Designing a nanobody against antibiotic biosynthesis monooxygenase

Target, antibiotic biosynthesis monooxygenase: MFIVHVDFDVAPQDRPHALAVLRMEVEDVRALPGCRSFAPYPDPANPSRISIVHEWETTEAFAAYAASEAFARSGEELRPLMTAPPSSRRFDATLIEDRA

Starting nanobody, numbered sequentially along the chain: QVQLQESGGGLVQAGGSLRLSCAASGSISSFLLLGWYRQAPGKEREFVATISRGGRTVYADSVKGRFTISRDNAKNTVYLQMNSLKPEDTAVYYCAVRKYLPGQYYGGPRYWGQGTQVTVSS

Backbone model:
Amino acid sequence: MFIVHVDFDVAPQDRPHALAVLRMEVEDVRALPGCRSFAPYPDPANPSRISIVHEWETTEAFAAYAASEAFARSGEELRPLMTAPPSSRRFDATLIEDRA
Amino acid sequence: QVQLQESGGGLVQAGGSLRLSCAASGSISSFLLLGWYRQAPGKEREFVATISRGGRTVYADSVKGRFTISRDNAKNTVYLQMNSLKPEDTAVYYCAVRKYLPGQYYGGPRYWGQGTQVTVSS
């Protein structure tokens, strides 16, 4: 399983706009081949921070998303709101347990 | 450079409608983010609605279902149709564009109109 954590900052007054952009993309990204999860979150302790946690079956599936129209659309609208370049941490992970 | 002029504001009773227009005096290229923002007295300016160069629209939760943003590229004009207006919609409404160049992070300067007052009485 390939896991990606993306974190970036926006001005606090722009965070509702940035989250609205991401919310519009959630359905499309989750429908992409190999997407297991795509979840944007505001950081409740940092009013500037948005985190996106997404999970892919393979690195190839993630690479296809990074080349997709959904990624390009989000980037076009989000990049102007970012106060610094986003960070991206990537993990090769094995699911140990999935408790309900 | 892009210069923006809003029109269509005014006084309206709750439940009423207004249509705002924003005329741009320069080319609105495919790299601009177009939007409407508002600022109520004593509050920070907030996002209301945006429309991409491809026509994709995004709305603030507080206005979704009541407001509609649209654009006419031939006329370099952006519209905001505001229906079912509430007293909390009272604000100065600003049209805004941002130049966005491929490969750049960090928003460049946003170009703002002068604003148009919308007052919704109860």

Nothing here has been tested in an assay, so all structures and all effects on binding are computed predictions.

1. Problem: What does Y105P in CDR3 do to the starting design? Solution: Predicted affinity increases. The binder's Tyr105 lies against target Arg79, Met82, Pro85 and Pro86, whereas proline only grazes Arg79 and Pro80. The neighboring Tyr106 leaves target Thr83 and takes up Arg79 and Pro86, while Gly107 loses its backbone hydrogen bond to Pro80. Proline restricts the backbone, so it may favor a loop shape that seats Tyr106 on this patch. This becomes the working design.

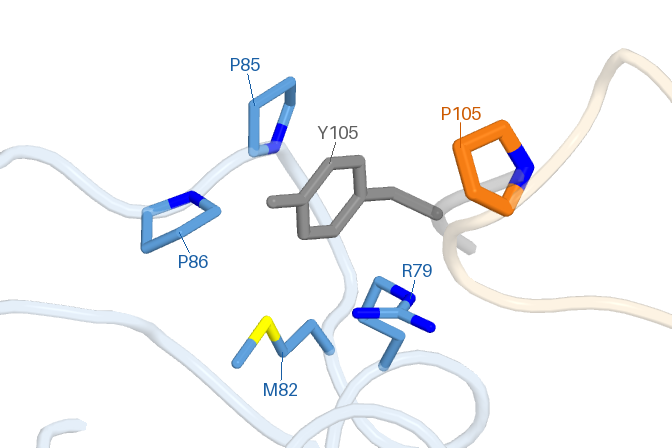
Y105P near target Arg79, Met82, Pro85 and Pro86, with the old side chain gray, the new one orange and target residues blue. Here and below, any dashes link polar atoms that lie close in one sampled model; the description keeps to bonds found in a majority of the models.

2. Problem: How does the working design respond to Y106T in CDR3? Solution: Predicted affinity decreases sharply. The binder's Tyr106 spans target Arg79, Met82, Ala84, Pro85 and Pro86, while threonine reaches only Met82, Thr83 and Ala84. The binder's Pro105 picks up target Pro85, but a short side chain apparently cannot replace a broad ring lying against prolines and the aliphatic stem of an arginine. Tyr106 stays.

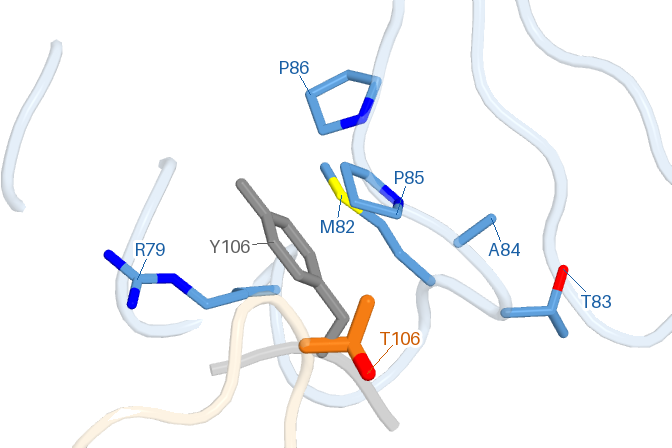
Y106T beside target Arg79 and the stretch from Met82 to Pro86.

3. Problem: What happens when T50R in CDR2 is combined with Y106E and G107S in CDR3? Solution: There is a large decrease in predicted affinity, and the complex cannot be modelled reliably. In the working design, Thr50 hydrogen-bonds to target His17, and the Gly107 backbone bonds to target Arg79 and Met82. Arginine may crowd His17, and glutamate puts a charge on the largely nonpolar Tyr106 patch, but their effects cannot be separated from that of serine. All three are dropped.

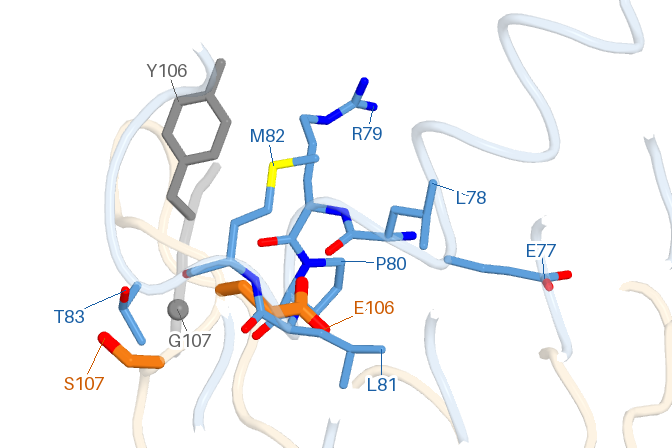
Y106E and G107S laid onto the earlier pose, beside target Glu77 to Thr83.

4. Problem: How does a design with R56V in CDR2 and R98Y and G107L in CDR3 fare? Solution: Its predicted affinity decreases greatly, and no dependable binding pose emerges. The binder's Arg56 forms salt bridges with target Glu25 and Glu77, and Arg98 forms one with Asp14. Neither valine nor tyrosine can pair charges this way, and leucine adds bulk where the Gly107 backbone meets the target. Any of these could contribute, and the working design stands.

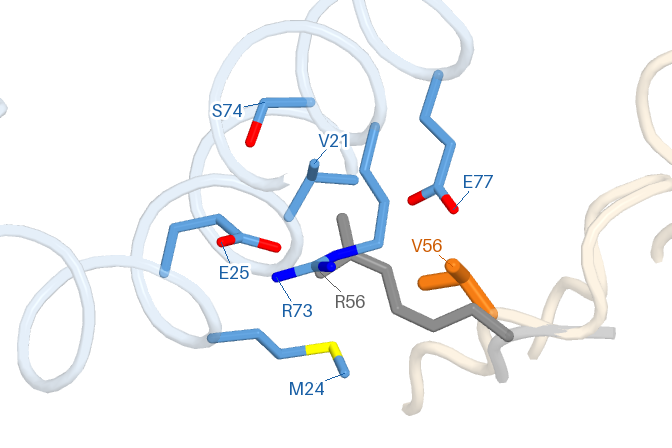
R56V laid onto the earlier pose, among target Val21, Met24, Glu25, Arg73 and Glu77.

5. Problem: What follows from R53K in CDR2 with P105Y and Y106M in CDR3? Solution: Predicted affinity decreases. The restored Tyr105 covers the target patch that Tyr106 held, while Met106 rests on target Thr83 and makes a backbone hydrogen bond to Met82. The binder's Gly107 loses its backbone bonds to Arg79 and Met82, Tyr100 gains contact with Pro80, and Lys53 gives up arginine's faint contact with Glu76. Covering the patch with a ring seems insufficient, perhaps because the backbone pairing matters too. None of these substitutions is kept.

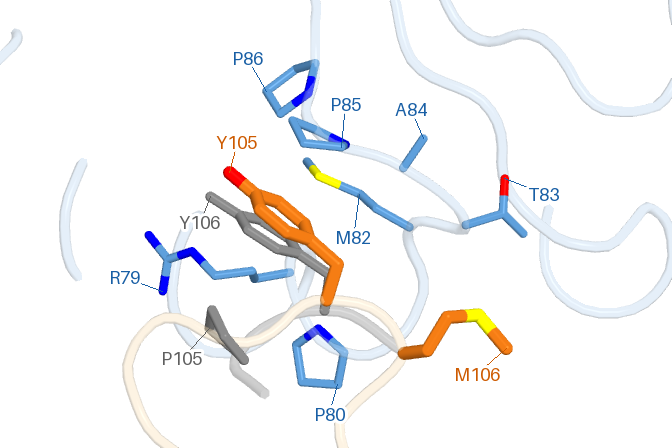
Y106M and P105Y near target Arg79, Pro80 and Met82 to Pro86, with the old binder laid onto the new pose.

6. Problem: What is the effect of Y106H alone? Solution: The model predicts a steep decrease in affinity. Histidine contacts target Met82 and Thr83, abandoning Arg79, Ala84, Pro85 and Pro86. Although aromatic, its ring is smaller and more polar than tyrosine's, which probably suits this surface less well. The working design keeps tyrosine.

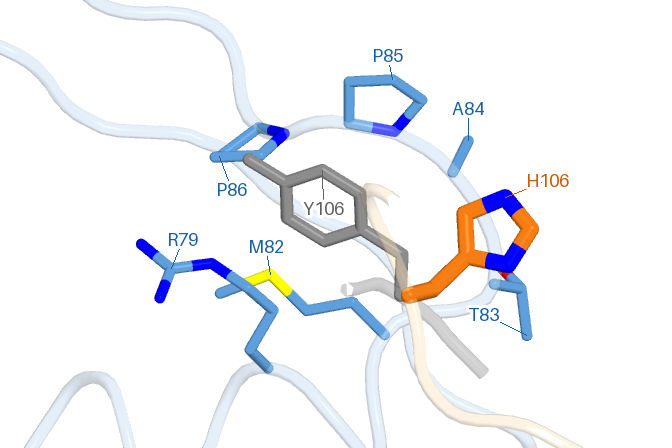
Y106H alongside target Arg79, Met82, Thr83, Ala84, Pro85 and Pro86.

7. Problem: What does G107F in CDR3 do? Solution: Predicted affinity decreases by a wide margin. Phenylalanine keeps glycine's backbone hydrogen bond to target Met82 and adds packing against Met82 and Thr83, but loses the bond to Arg79. A bulky ring may be hard to accommodate where the two backbones run so close together. The substitution is discarded.

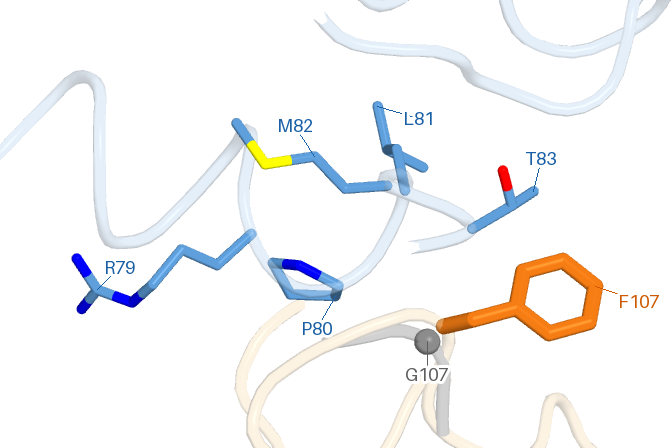
G107F next to target Arg79 through Thr83.

8. Problem: How do L33I in CDR1 and Y106D in CDR3 act together? Solution: A large decrease in affinity is predicted, and the binder's placement becomes uncertain. Its Leu33 only brushes target His17 and Glu77, whereas Tyr106 covers a broad surface. The short, charged aspartate is the likelier cause, given the earlier results at 106, though isoleucine is not tested alone. Neither is retained.

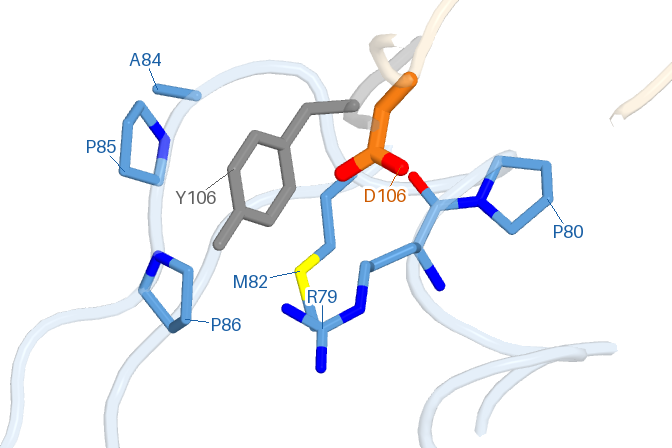
Y106D with target Arg79, Pro80, Met82, Ala84, Pro85 and Pro86.

9. Problem: What comes of T50S and R56D in CDR2 together with Y106H? Solution: Predicted affinity decreases heavily, with no trustworthy pose from which to read new contacts. Y106H is already costly alone. Aspartate at 56 would also face target Glu25 and Glu77 with a like charge, and serine removes a methyl group from the residue that meets target His17, but their separate effects are unknown. The working design is unchanged.

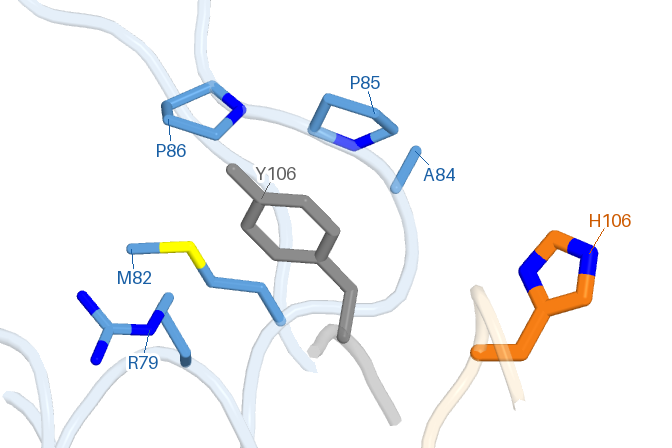
Y106H laid onto the earlier pose, near target Arg79, Met82, Ala84, Pro85 and Pro86.

10. Problem: What does G107N in CDR3 do? Solution: Here predicted affinity increases. The binder's backbone keeps its hydrogen bond to target Met82 and switches from Arg79 to Pro80, while asparagine packs against Thr83. Since phenylalanine also loses the Arg79 bond, that loss alone cannot explain its result. The compact, polar asparagine may instead fit beside Thr83 while leaving the backbone free to pair with Pro80. G107N joins the working design.

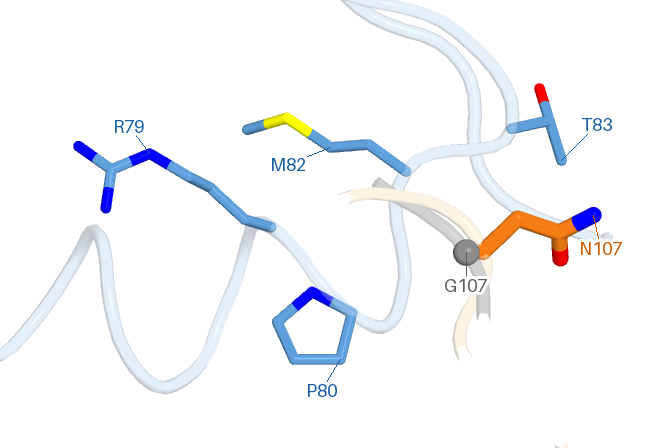
G107N beside target Arg79, Pro80, Met82 and Thr83.

11. Problem: What happens with L33Y in CDR1, T57P in CDR2 and G108A in CDR3? Solution: Together they increase predicted affinity. The binder's Leu33 rests on target Glu77, while tyrosine also reaches His17 and hydrogen-bonds to the Glu77 backbone. Ala108 packs on target Pro80 and bonds to its backbone, where glycine hardly made contact, although the binder's Arg98 loses its hold on Pro80. Pro57, like threonine, merely skims target Met24. Tyrosine's longer reach and alanine's methyl group are plausible contributors, but neither is isolated. All three are carried forward.

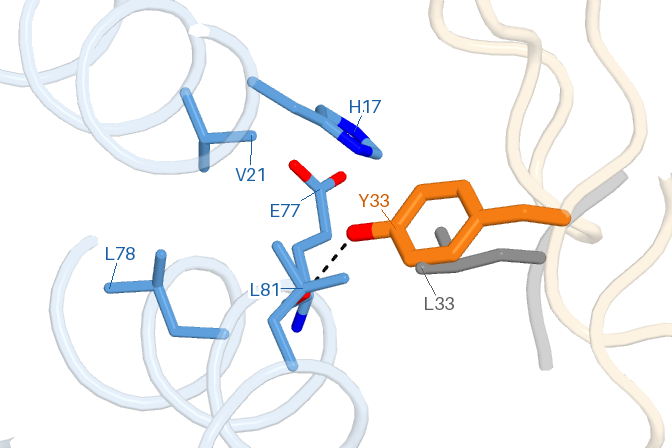
L33Y among target His17, Val21, Glu77, Leu78 and Leu81.

12. Problem: What is the result of L32W in CDR1 with S52R in CDR2? Solution: Predicted affinity stays about level. Trp32 keeps leucine's contact with target Pro80, packs on Glu76 and hydrogen-bonds to its backbone. Arg52 forms salt bridges with target Glu76 and Glu77, where serine only grazes Glu77. The added contacts do not explain the flat result, though desolvating charges and ordering long side chains may offset them. The pair is not adopted.

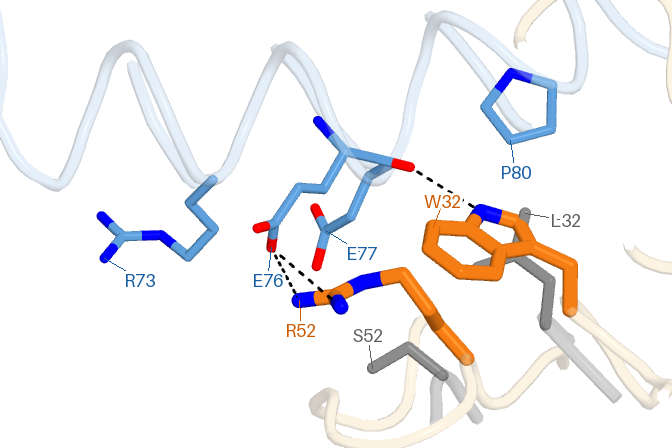
S52R and L32W near target Arg73, Glu76, Glu77 and Pro80.

13. Problem: How does L101R in CDR3 affect the working design? Solution: Little changes in predicted affinity. Neither leucine nor arginine makes lasting contact with the target, so the new charge presumably has no partner. Leu101 remains.

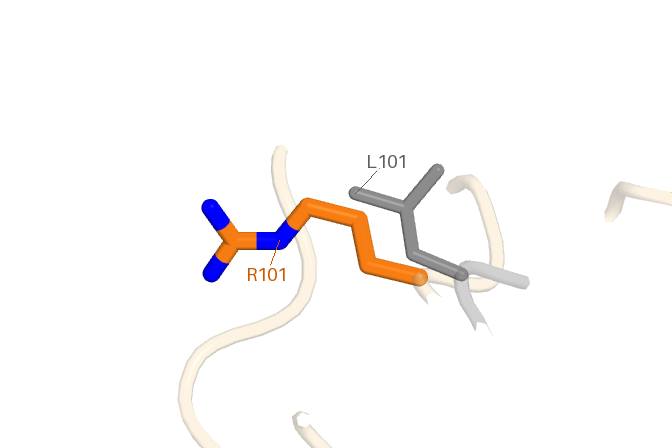
L101R, with no target residue near enough to be drawn.

14. Problem: How does the working design respond to Y106V? Solution: Predicted affinity decreases. Valine holds target Met82 and Ala84 but lets go of Arg79, Pro85 and Pro86, as threonine and histidine do. A nonpolar side chain apparently also needs enough reach to span this patch. Tyr106 is retained.

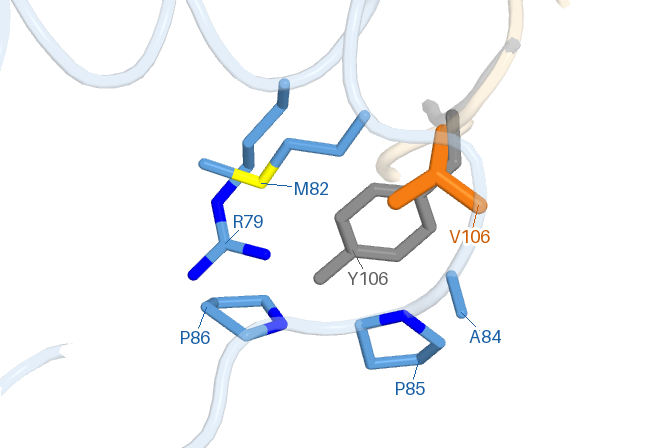
Y106V facing target Arg79, Met82, Ala84, Pro85 and Pro86.

15. Problem: What does P109K in CDR3 change? Solution: Affinity is predicted to be roughly the same. Neither residue at 109 engages the target steadily. The binder's Tyr100 gains packing on target Pro80 while Asn107 loses its backbone bond to that residue, shifts that may cancel. The working design keeps Pro109.

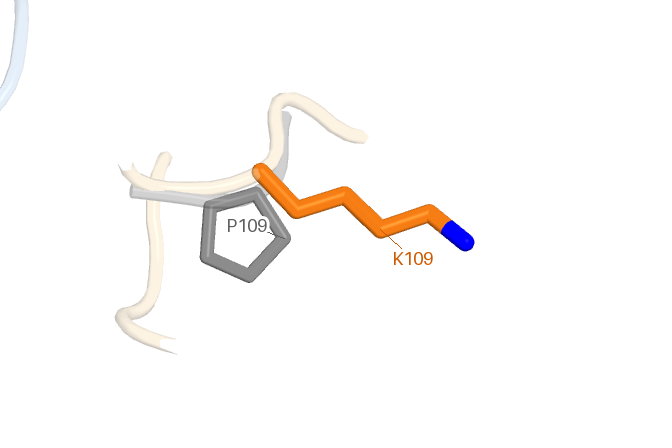
P109K, with no target residue close enough to show.

16. Problem: What follows from L32I in CDR1 with Y100Q in CDR3? Solution: Predicted affinity increases. Ile32 sits against target Pro80 as leucine does, and neither tyrosine nor glutamine at 100 has a stable target contact. The binder's Ser52 gains a hydrogen bond to target Glu77, which suggests a subtle repositioning, but the contacts do not show which substitution is responsible. Both are kept.

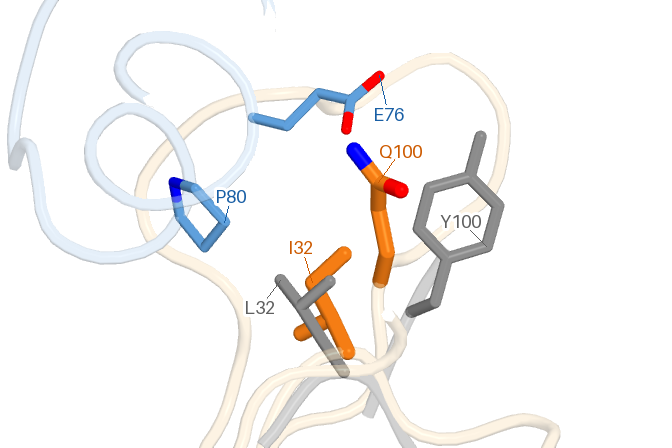
L32I and Y100Q with target Glu76 and Pro80.

This last design is the best overall, with a confidently modelled interface and a large increase in predicted affinity over the start. It carries L32I, L33Y, T57P, Y100Q, Y105P, G107N and G108A.

Final nanobody: QVQLQESGGGLVQAGGSLRLSCAASGSISSFIYLGWYRQAPGKEREFVATISRGGRPVYADSVKGRFTISRDNAKNTVYLQMNSLKPEDTAVYYCAVRKQLPGQPYNAPRYWGQGTQVTVSS

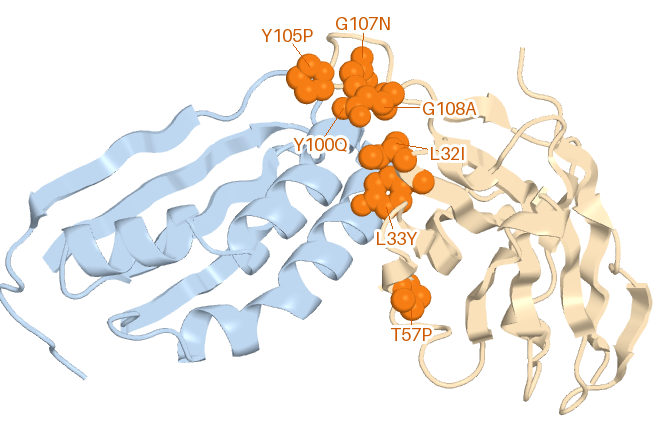
The whole final complex, with the target pale blue, the binder pale orange and side chains that differ from the start shown as orange spheres.

The predictions favor a CDR3 that fits the end of the target helix at Arg79 and Pro80 and the loop from Met82 to Pro86. The clearest preference is for tyrosine's broad ring at binder position 106, preceded by proline at 105. Compact Asn107 and Ala108 then pair their backbones with the target, both at Pro80 and Asn107 also at Met82.

Across the target's helices, the favored design places nonpolar Ile32 on Pro80, aromatic Tyr33 on His17, Glu77 and Leu81, and Phe47 and Val58 around Ala20. The small hydroxyl side chains of binder Thr50 and Ser52 bond to target His17 and Glu77. Complementary charges complete the interface: binder Arg56 meets Glu25 and Glu77, Arg98 and Arg110 meet Asp14, and Asp61 meets Arg23. These roles rest on modelled contacts, as none of these positions is varied alone.

The predictions disfavor smaller or charged residues at 106 and a bulky ring at 107, and, less directly, removing the positive charge at 56 or 98. They show no clear gain from larger side chains at 32 and 52 together, or from positive charges at 101 or 109, which make no steady contact with the target.